Editing a nanobody against 3-dehydroquinate dehydratase

The target is 3-dehydroquinate dehydratase from Candidatus Diapherotrites archaeon: MIAVPITAESITGALEQIQEANKVADVIELRLDYLEKINESIMQELMQKAEKPVIVTFRKLNHGALIKDSERLSLLKKAIKSKAQMVDFEVETSQEIIQEAILSKQASQQIILSFHDFEKTPPLEELAKIVERMKLLNADVFKIVTFAANNEDSERVLSLIPRINAIHKKAIAFCMGEKGMQSRVECMKKGAFLTFASLKKGKESAPGQLTIKQVRDFLSDKNGKF

The starting nanobody, numbered sequentially rather than by an antibody scheme: EVQLVESGGGQVETGGSLRLSCQASGSTSGVYLMAWFRQRPGKEREFVATIYKRGGFTTYGSSVKGRFTISRDNAKSTVYLQMNSLKPEDTAVYYCYAKSRYDDSWGQGTQVTVSS

Co-folded model of the target and the binder:
Amino acid sequence: MIAVPITAESITGALEQIQEANKVADVIELRLDYLEKINESIMQELMQKAEKPVIVTFRKLNHGALIKDSERLSLLKKAIKSKAQMVDFEVETSQEIIQEAILSKQASQQIILSFHDFEKTPPLEELAKIVERMKLLNADVFKIVTFAANNEDSERVLSLIPRINAIHKKAIAFCMGEKGMQSRVECMKKGAFLTFASLKKGKESAPGQLTIKQVRDFLSDKNGKF
Amino acid sequence: EVQLVESGGGQVETGGSLRLSCQASGSTSGVYLMAWFRQRPGKEREFVATIYKRGGFTTYGSSVKGRFTISRDNAKSTVYLQMNSLKPEDTAVYYCYAKSRYDDSWGQGTQVTVSS
């Protein structure tokens, strides 16, 4: 599955991006942190426009609204009550909030725990500790995204996918940056649950993000090299 | 702990240019993102631009895209905001922001005034 992040700053722009994403994406990620204004009513309106499964994501620091962390987390909890198919919590979120989310969701909903390193790829031992924390917190989906300085960094992150699958959890794992670009496609060949792609050039949510056209072309072509 | 010092603010006429600087000091090795925000008179603080330390990935608020350019000099631990084609609505206090895994920091702000 390929998820497209919605990165508009205005409600009108977000609705337009969702309309385009409905045509091409398998999953739509609502990046609430890009919106200049956000509340429960706006979130529900955007969710209703989506014709594909929705990930609700609200990163702690963002490009749009400056909002108290308690209000940010309250909106993520409300996304669960509004029946979002997936809700993303950063792994650094308090254990109580994560446990409440797991207990309050329906069986058809999935809680993603996410870890990002925008600077480097930690050693495998440190990555394994992050995976173990996600396991102990009983996440449905383990998302691990790091910055690759070399090909070995990407290989290390991709190696997490079969380990996560072996414990009957879903994996999202790849690298940011130029040296991580191929890992965004290769992760799917390793059994990742989904990867992320931009709607088009200029709508990227992270360094080295490919367009959805590029990802589909590489996955459908046995010569999926860059 | 990271300390941020903005400079380069001042008064300029409509259509003019200014370059803001933000120098980071202290425990800067963990800082992965720096940004500019602004607070216009009577408005909430709003996003202007970001730059990631790795890969040079930048983003801009829609009201400044095409007119403002964020850049950095890693050797000086300094981030710049080049502001061109300035308008009266760009009048604000501009704040530098730095984020690491462990905490974030704000500068004290620098005033930019764009006269008609």

All structures and binding changes here are computed predictions, not laboratory measurements.

1. Hypothetically, would L33F make this nanobody worse or better at binding the target? Result: Neither, by prediction. Binder L33, in CDR1, has no consistent contact with the target, while phenylalanine reaches target N62. The larger side chain appears to fit without adding much, so the starting design remains the running best.

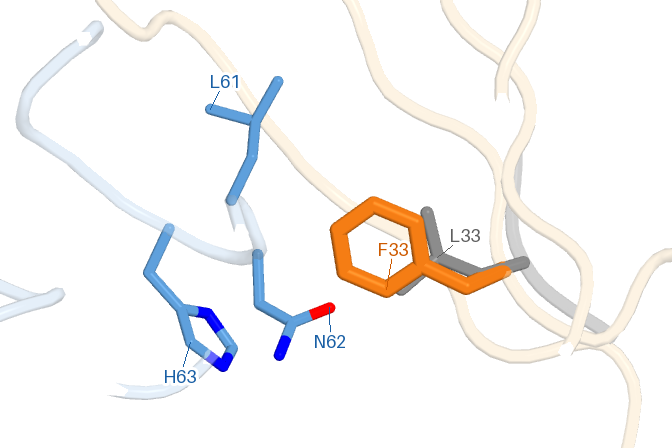
L33F near target L61, N62 and H63, with the old side chain in gray, the new one in orange and target residues in blue. The close-ups each come from a single predicted structure, whose polar contacts are dashed; a bond that most other predictions lack is treated as absent in the text.

2. Can you tell me whether binding gets worse or better with the R101Y variant? Result: Far worse, the prediction says. Binder R101, in CDR3, lies against target F115 and hydrogen-bonds to the backbone of target H116. With tyrosine, the nanobody cannot be placed reliably, perhaps because a rigid, neutral ring cannot reproduce arginine's reach and charge. R101 stays.

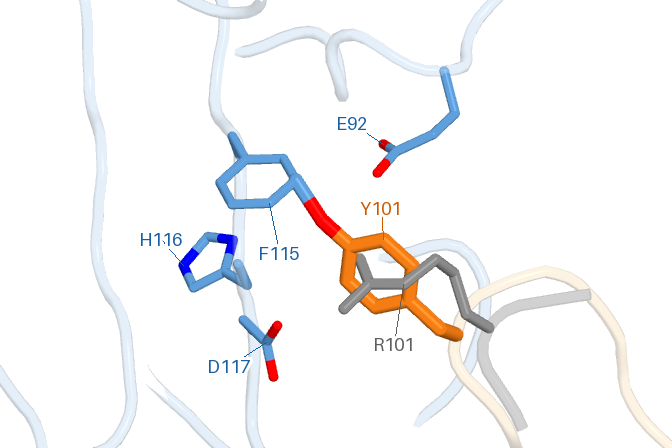
R101Y with target E92, F115, H116 and D117.

3. So if I introduce K53R and K99A, does binding go down? Result: No, it is predicted to go up. In CDR2, arginine keeps the lysine's salt bridge to target E119, though not its packing there. In CDR3, alanine still meets target L61, and binder Y97 gains contact with target A65. Removing a charge beside a leucine may help, but neither edit is tested alone. Both enter the running best.

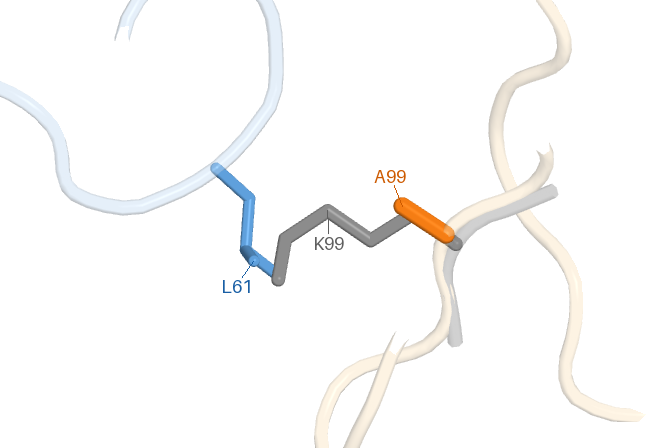
K99A beside target L61.

4. Would Y32L make the binder worse or better? Result: Much worse, as modelled. Binder Y32, in CDR1, rests against target F118 and E119, and the leucine variant finds no dependable binding position. Hydrophobic character alone seems insufficient here, where a broad aromatic face may suit the target's phenylalanine better. The edit is dropped.

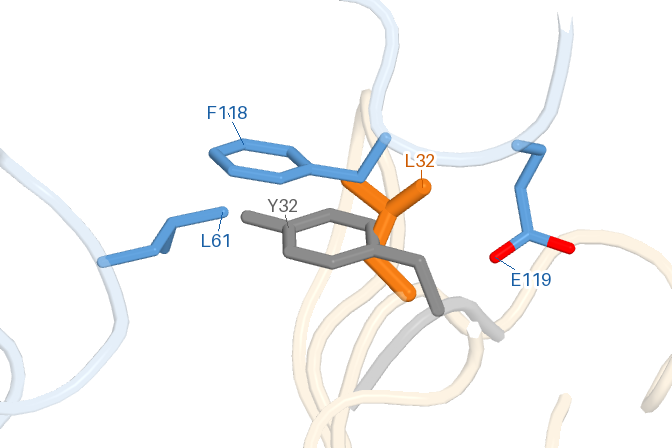
Y32L laid onto the earlier design's pose, with target L61, F118 and E119.

5. Does binding get worse or better with the Y97M variant? Result: Worse, according to the prediction. Binder Y97, in CDR3, sits against target A65, whereas methionine only grazes target L61. The flexible chain probably fills this space less well than the ring does. The running best keeps Y97.

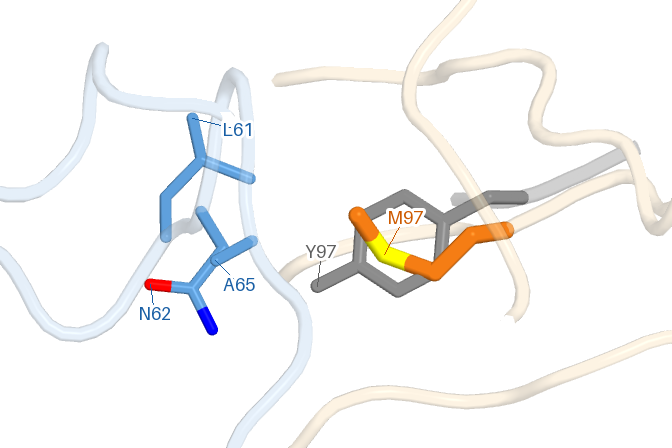
Y97M with target L61, N62 and A65.

6. If I introduce A99E and D104E, does binding go down? Result: Yes, predicted binding drops sharply. Both CDR3 residues contact target L61 beforehand, and afterwards the complex has no trustworthy arrangement. A new carboxylate against a hydrophobic leucine is a plausible cause, although the longer acid at binder position 104 could also contribute. Neither edit is kept.

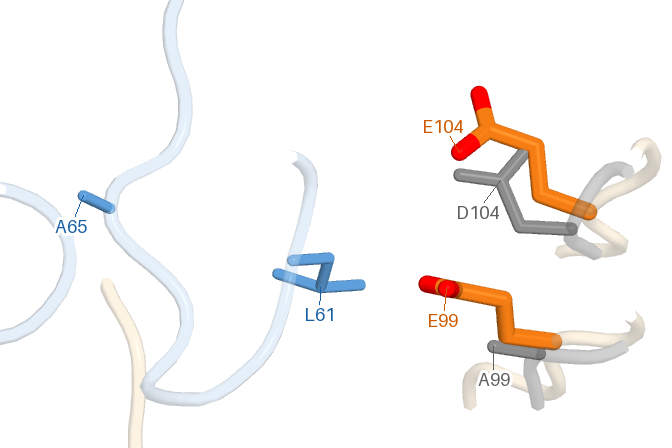
A99E and D104E near target L61 and A65.

7. Hypothetically, would R53H with R101M weaken or strengthen binding? Result: Weaken it greatly, by prediction. In the running best, binder R53 forms a salt bridge with target E119, while binder R101 pairs with target E92 and D117 and also contacts F115 and H116. The variant cannot be positioned with confidence. Losing positive charge opposite these acids may be responsible, but the two edits cannot be separated. Both arginines stay.

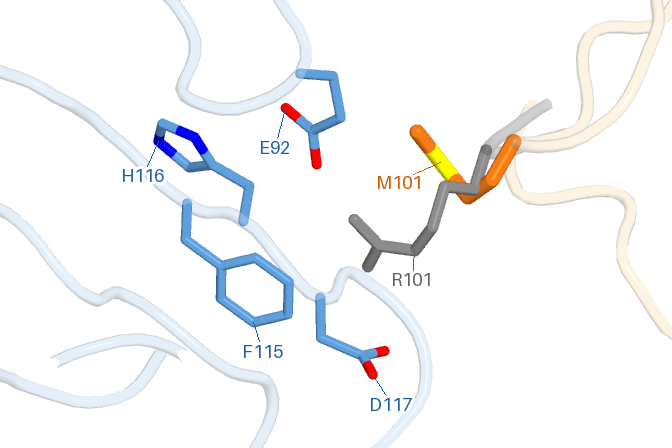
R101M laid onto the earlier design's pose, with target E92, F115, H116 and D117.

8. Can you tell me whether T50V makes binding worse or better? Result: Most likely neither, as computed. Binder T50, in CDR2, hydrogen-bonds to target N62, which valine, lacking a hydroxyl, only brushes. Binder L33 gains contact with target L61 and binder F37 with target N62, while binder A99 loses target L61. These shifts may cancel out, and T50 is retained.

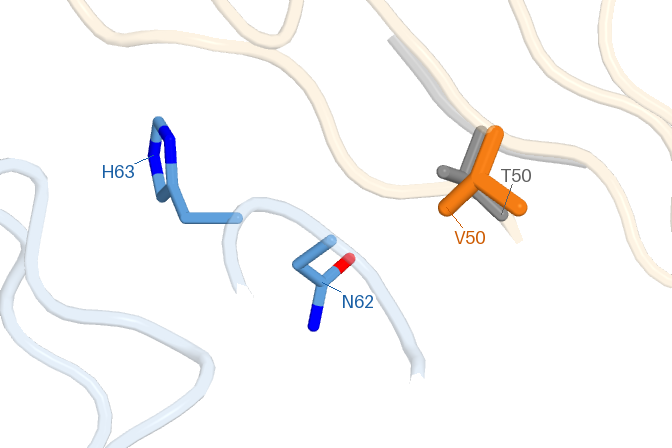
T50V beside target N62 and H63.

9. So if I introduce Y32W and D104G, does binding go down? Result: No, it is expected to rise. Tryptophan keeps the contacts with target F118 and E119 and extends to L61. Glycine in CDR3 largely withdraws from that leucine, and binder W106, in the framework, gains contact with target A65. The wider ring, the removal of an acid from a hydrophobic spot, or both could explain the gain. Both edits join the running best.

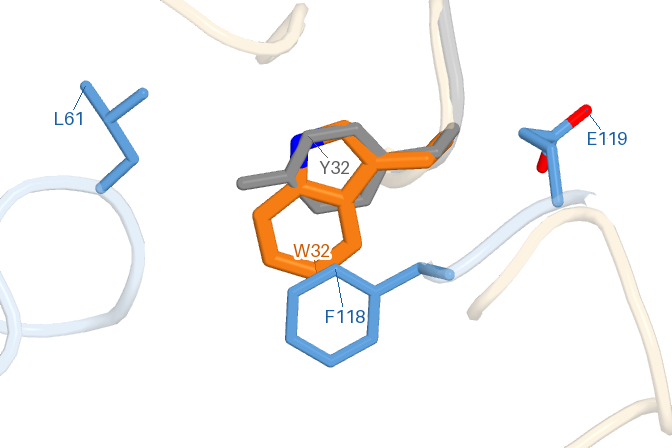
Y32W with target L61, F118 and E119.

10. Would V31Y with W32V make this binder worse or better? Result: Worse, as modelled. Binder position 31, in CDR1, only skims target E119 with either side chain. Valine at position 32 still meets target F118 and E119 but falls short of L61. That fits a preference for a large aromatic residue, though V31Y may share the cost. Neither edit is carried forward.

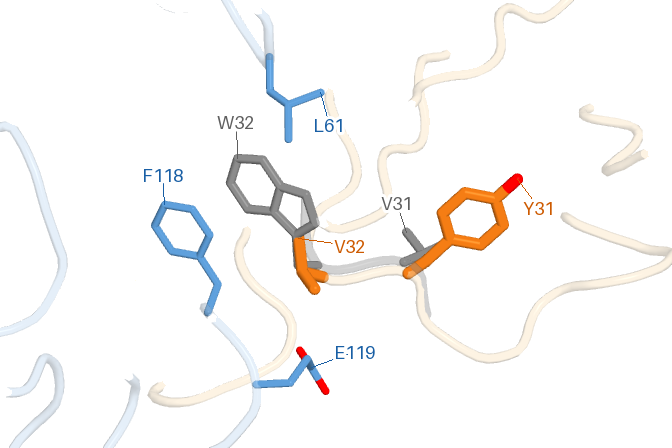
W32V and V31Y with target L61, F118 and E119.

11. Does binding get worse or better with V31A and S100P? Result: Worse, the prediction says. Binder V31 loses its faint contact with target E119, as does binder S100, in CDR3, with target L61. Elsewhere, binder W32 gains target D117 and binder Y102 gains target K60 and E90, but binder Y52 leaves target P207 and binder R101 loses its salt bridge to target E92. Proline may reshape the loop, although these mixed changes identify no single cause. The running best is unchanged.

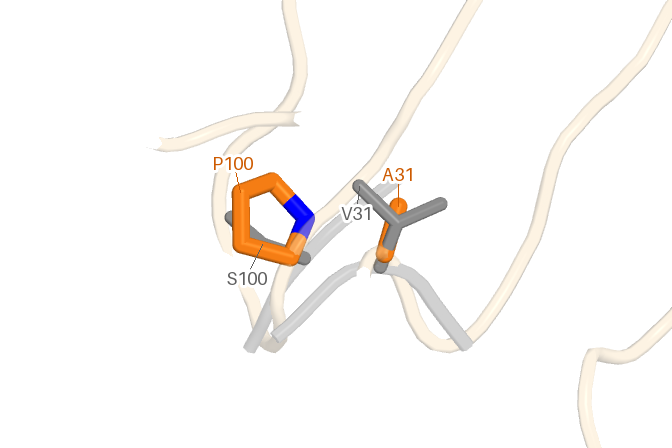
V31A and S100P, with no target residue close enough to be drawn.

12. If I introduce R54F and D103S, does binding go down? Result: Yes, it is predicted to drop. In CDR2, phenylalanine preserves the packing against target E119 and F147 but cannot make arginine's hydrogen bond to the E119 backbone. Binder R53 loses its salt bridge and packing with that glutamate, and binder W32 shifts from it to target D117. Position 103, in CDR3, remains marginal to target L61. A loosened hold on E119 is a likely explanation, though neither edit is isolated. Both are discarded.

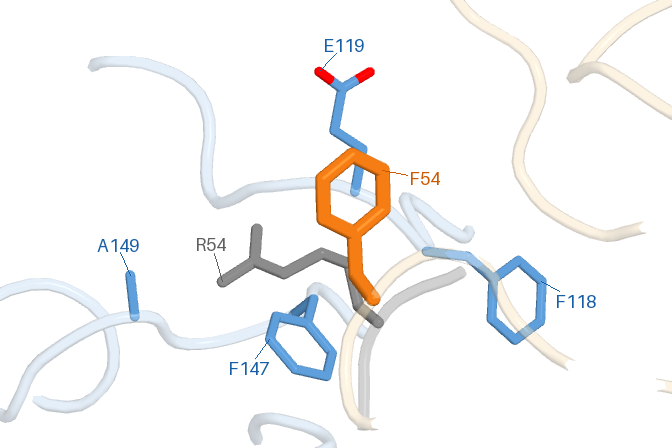
R54F with target F118, E119, F147 and A149.

13. Hypothetically, would F57V make binding worse or better? Result: Neither, by prediction. Binder F57, in CDR2, lies along the target loop from E204 to P207, while valine reaches only P207. The salt bridge between binder R101 and target E92 also disappears. These contacts apparently matter less than their extent suggests, but with no gain, F57 stays.

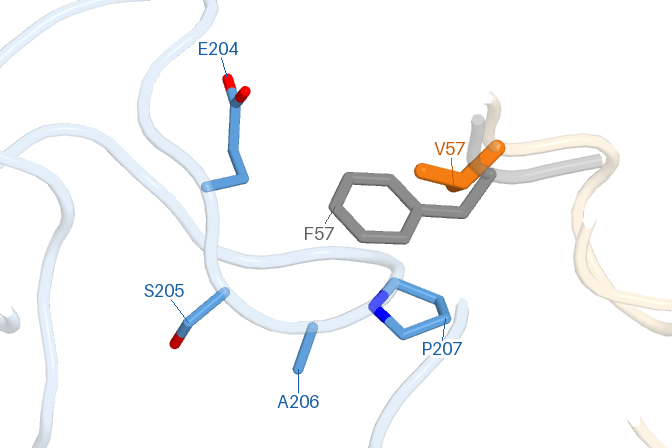
F57V beside target E204, S205, A206 and P207.

14. Can you tell me whether binding gets worse or better with L33D and F57I? Result: Far worse, as computed. Beforehand, binder L33 lightly touches target N62 and binder F57 covers target E204 to P207. Afterwards, no reliable complex emerges. Since valine is tolerated at position 57, suspicion falls on the aspartate, whose charge would be costly to bury, but isoleucine is not tested alone. Neither edit is kept.

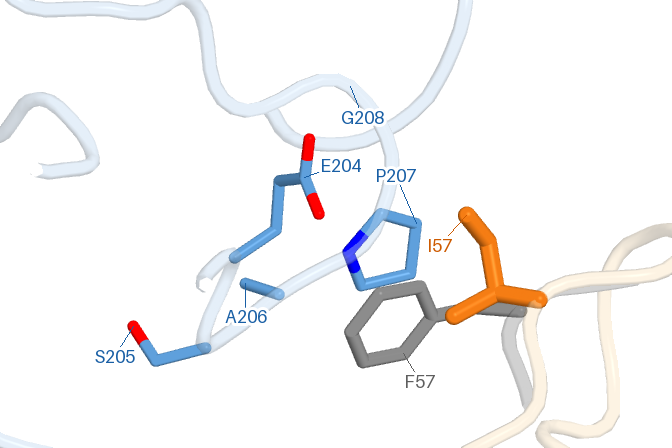
F57I laid onto the earlier design's pose, with target E204, S205, A206, P207 and G208.

15. So if I introduce D103E, does binding go down? Result: No, predicted binding goes up. Either acid at this CDR3 position only grazes target L61, and binder R101 loses both its salt bridge to target E92 and its packing against target F115. These contacts do not explain the improvement. D103E enters the running best.

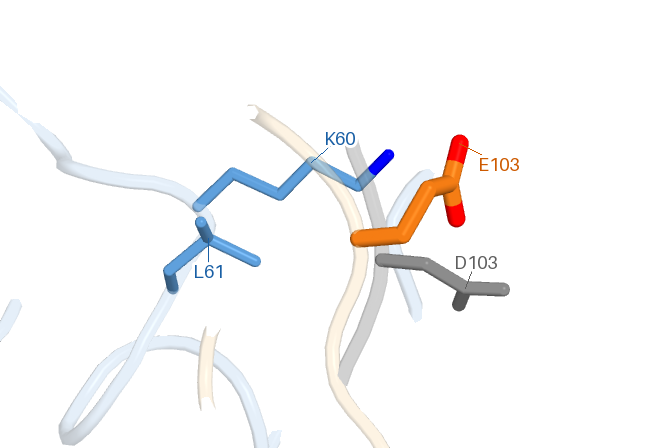
D103E near target K60 and L61.

16. Would L33Y with F57L make this binder worse or better? Result: Much worse, as modelled. Binder L33 rests against target N62, whereas tyrosine hydrogen-bonds to the backbone of target L61 and N62. Leucine at position 57 keeps the target loop contacts except S205. Binder W32 gains target H116 and D117, and binder R101 regains target E92. However, binder T50 loses its hydrogen bond to target N62, and binder W32 and R53 no longer pack against target E119. The new hydrogen bonds may come at the price of displacing neighbours, though either edit could contribute. Both are dropped.

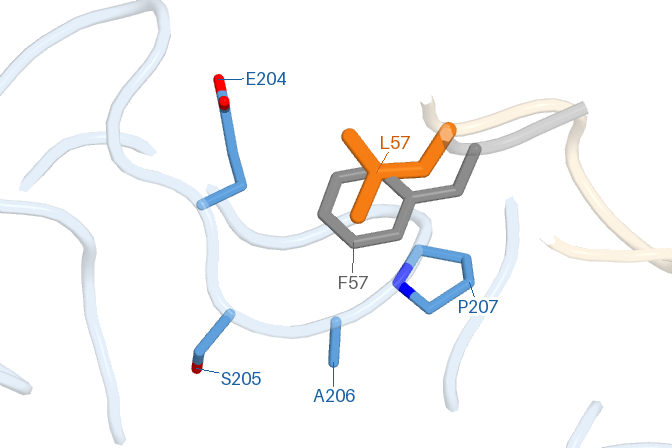
F57L beside target E204, S205, A206 and P207.

The best design overall carries Y32W, K53R, K99A, D103E and D104G. It is predicted to bind far better than the starting nanobody, with a confidently modelled interface.

Its sequence: EVQLVESGGGQVETGGSLRLSCQASGSTSGVWLMAWFRQRPGKEREFVATIYRRGGFTTYGSSVKGRFTISRDNAKSTVYLQMNSLKPEDTAVYYCYAASRYEGSWGQGTQVTVSS

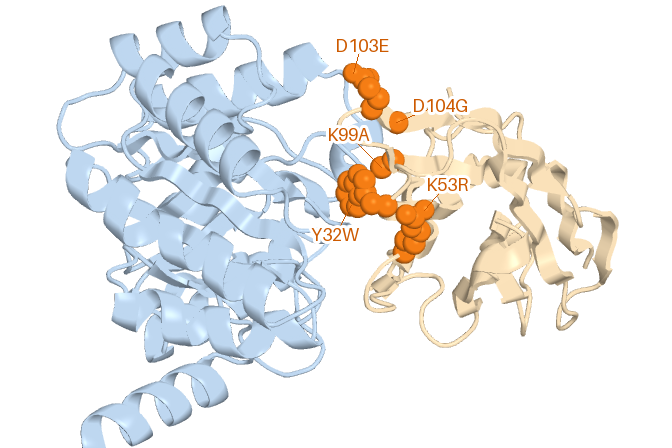
The whole final complex, with the target in pale blue, the binder in pale orange and side chains that differ from the start as orange spheres.

What does this target want from a binder? Around target F118 and E119, the predictions favor aromatic packing together with positive charge. Binder position 32 does best with a large ring, and tryptophan there also reaches target L61. Binder Y52 meets target F118, while binder R53 and R54 hold target E119 by its side chain and backbone respectively.

Along target L61 to L66, the predictions favor mostly uncharged partners: a tyrosine at binder position 97, supported by framework F37, F47 and W106. Small residues at binder positions 99 and 104 appear suitable, though each arrives with another edit. Nearby, binder Y102 engages target K60, E90 and E92. Glutamate is favored over aspartate at binder position 103 for no evident reason. Arginine is favored at 101, although its role is uncertain, since it ends up without its earlier salt bridges and near the like charge of target K120.

The predictions argue against aliphatic replacements at binder positions 32 and 97, and against replacing R101. With less certainty, because the edits come in pairs, they also disfavor removing the positive charges at 53 and 54, an acid at 99, proline at 100, and aspartate or tyrosine at 33. L33F, T50V and F57V are each tolerated, so gaining or losing a contact does not by itself mean a change in predicted binding.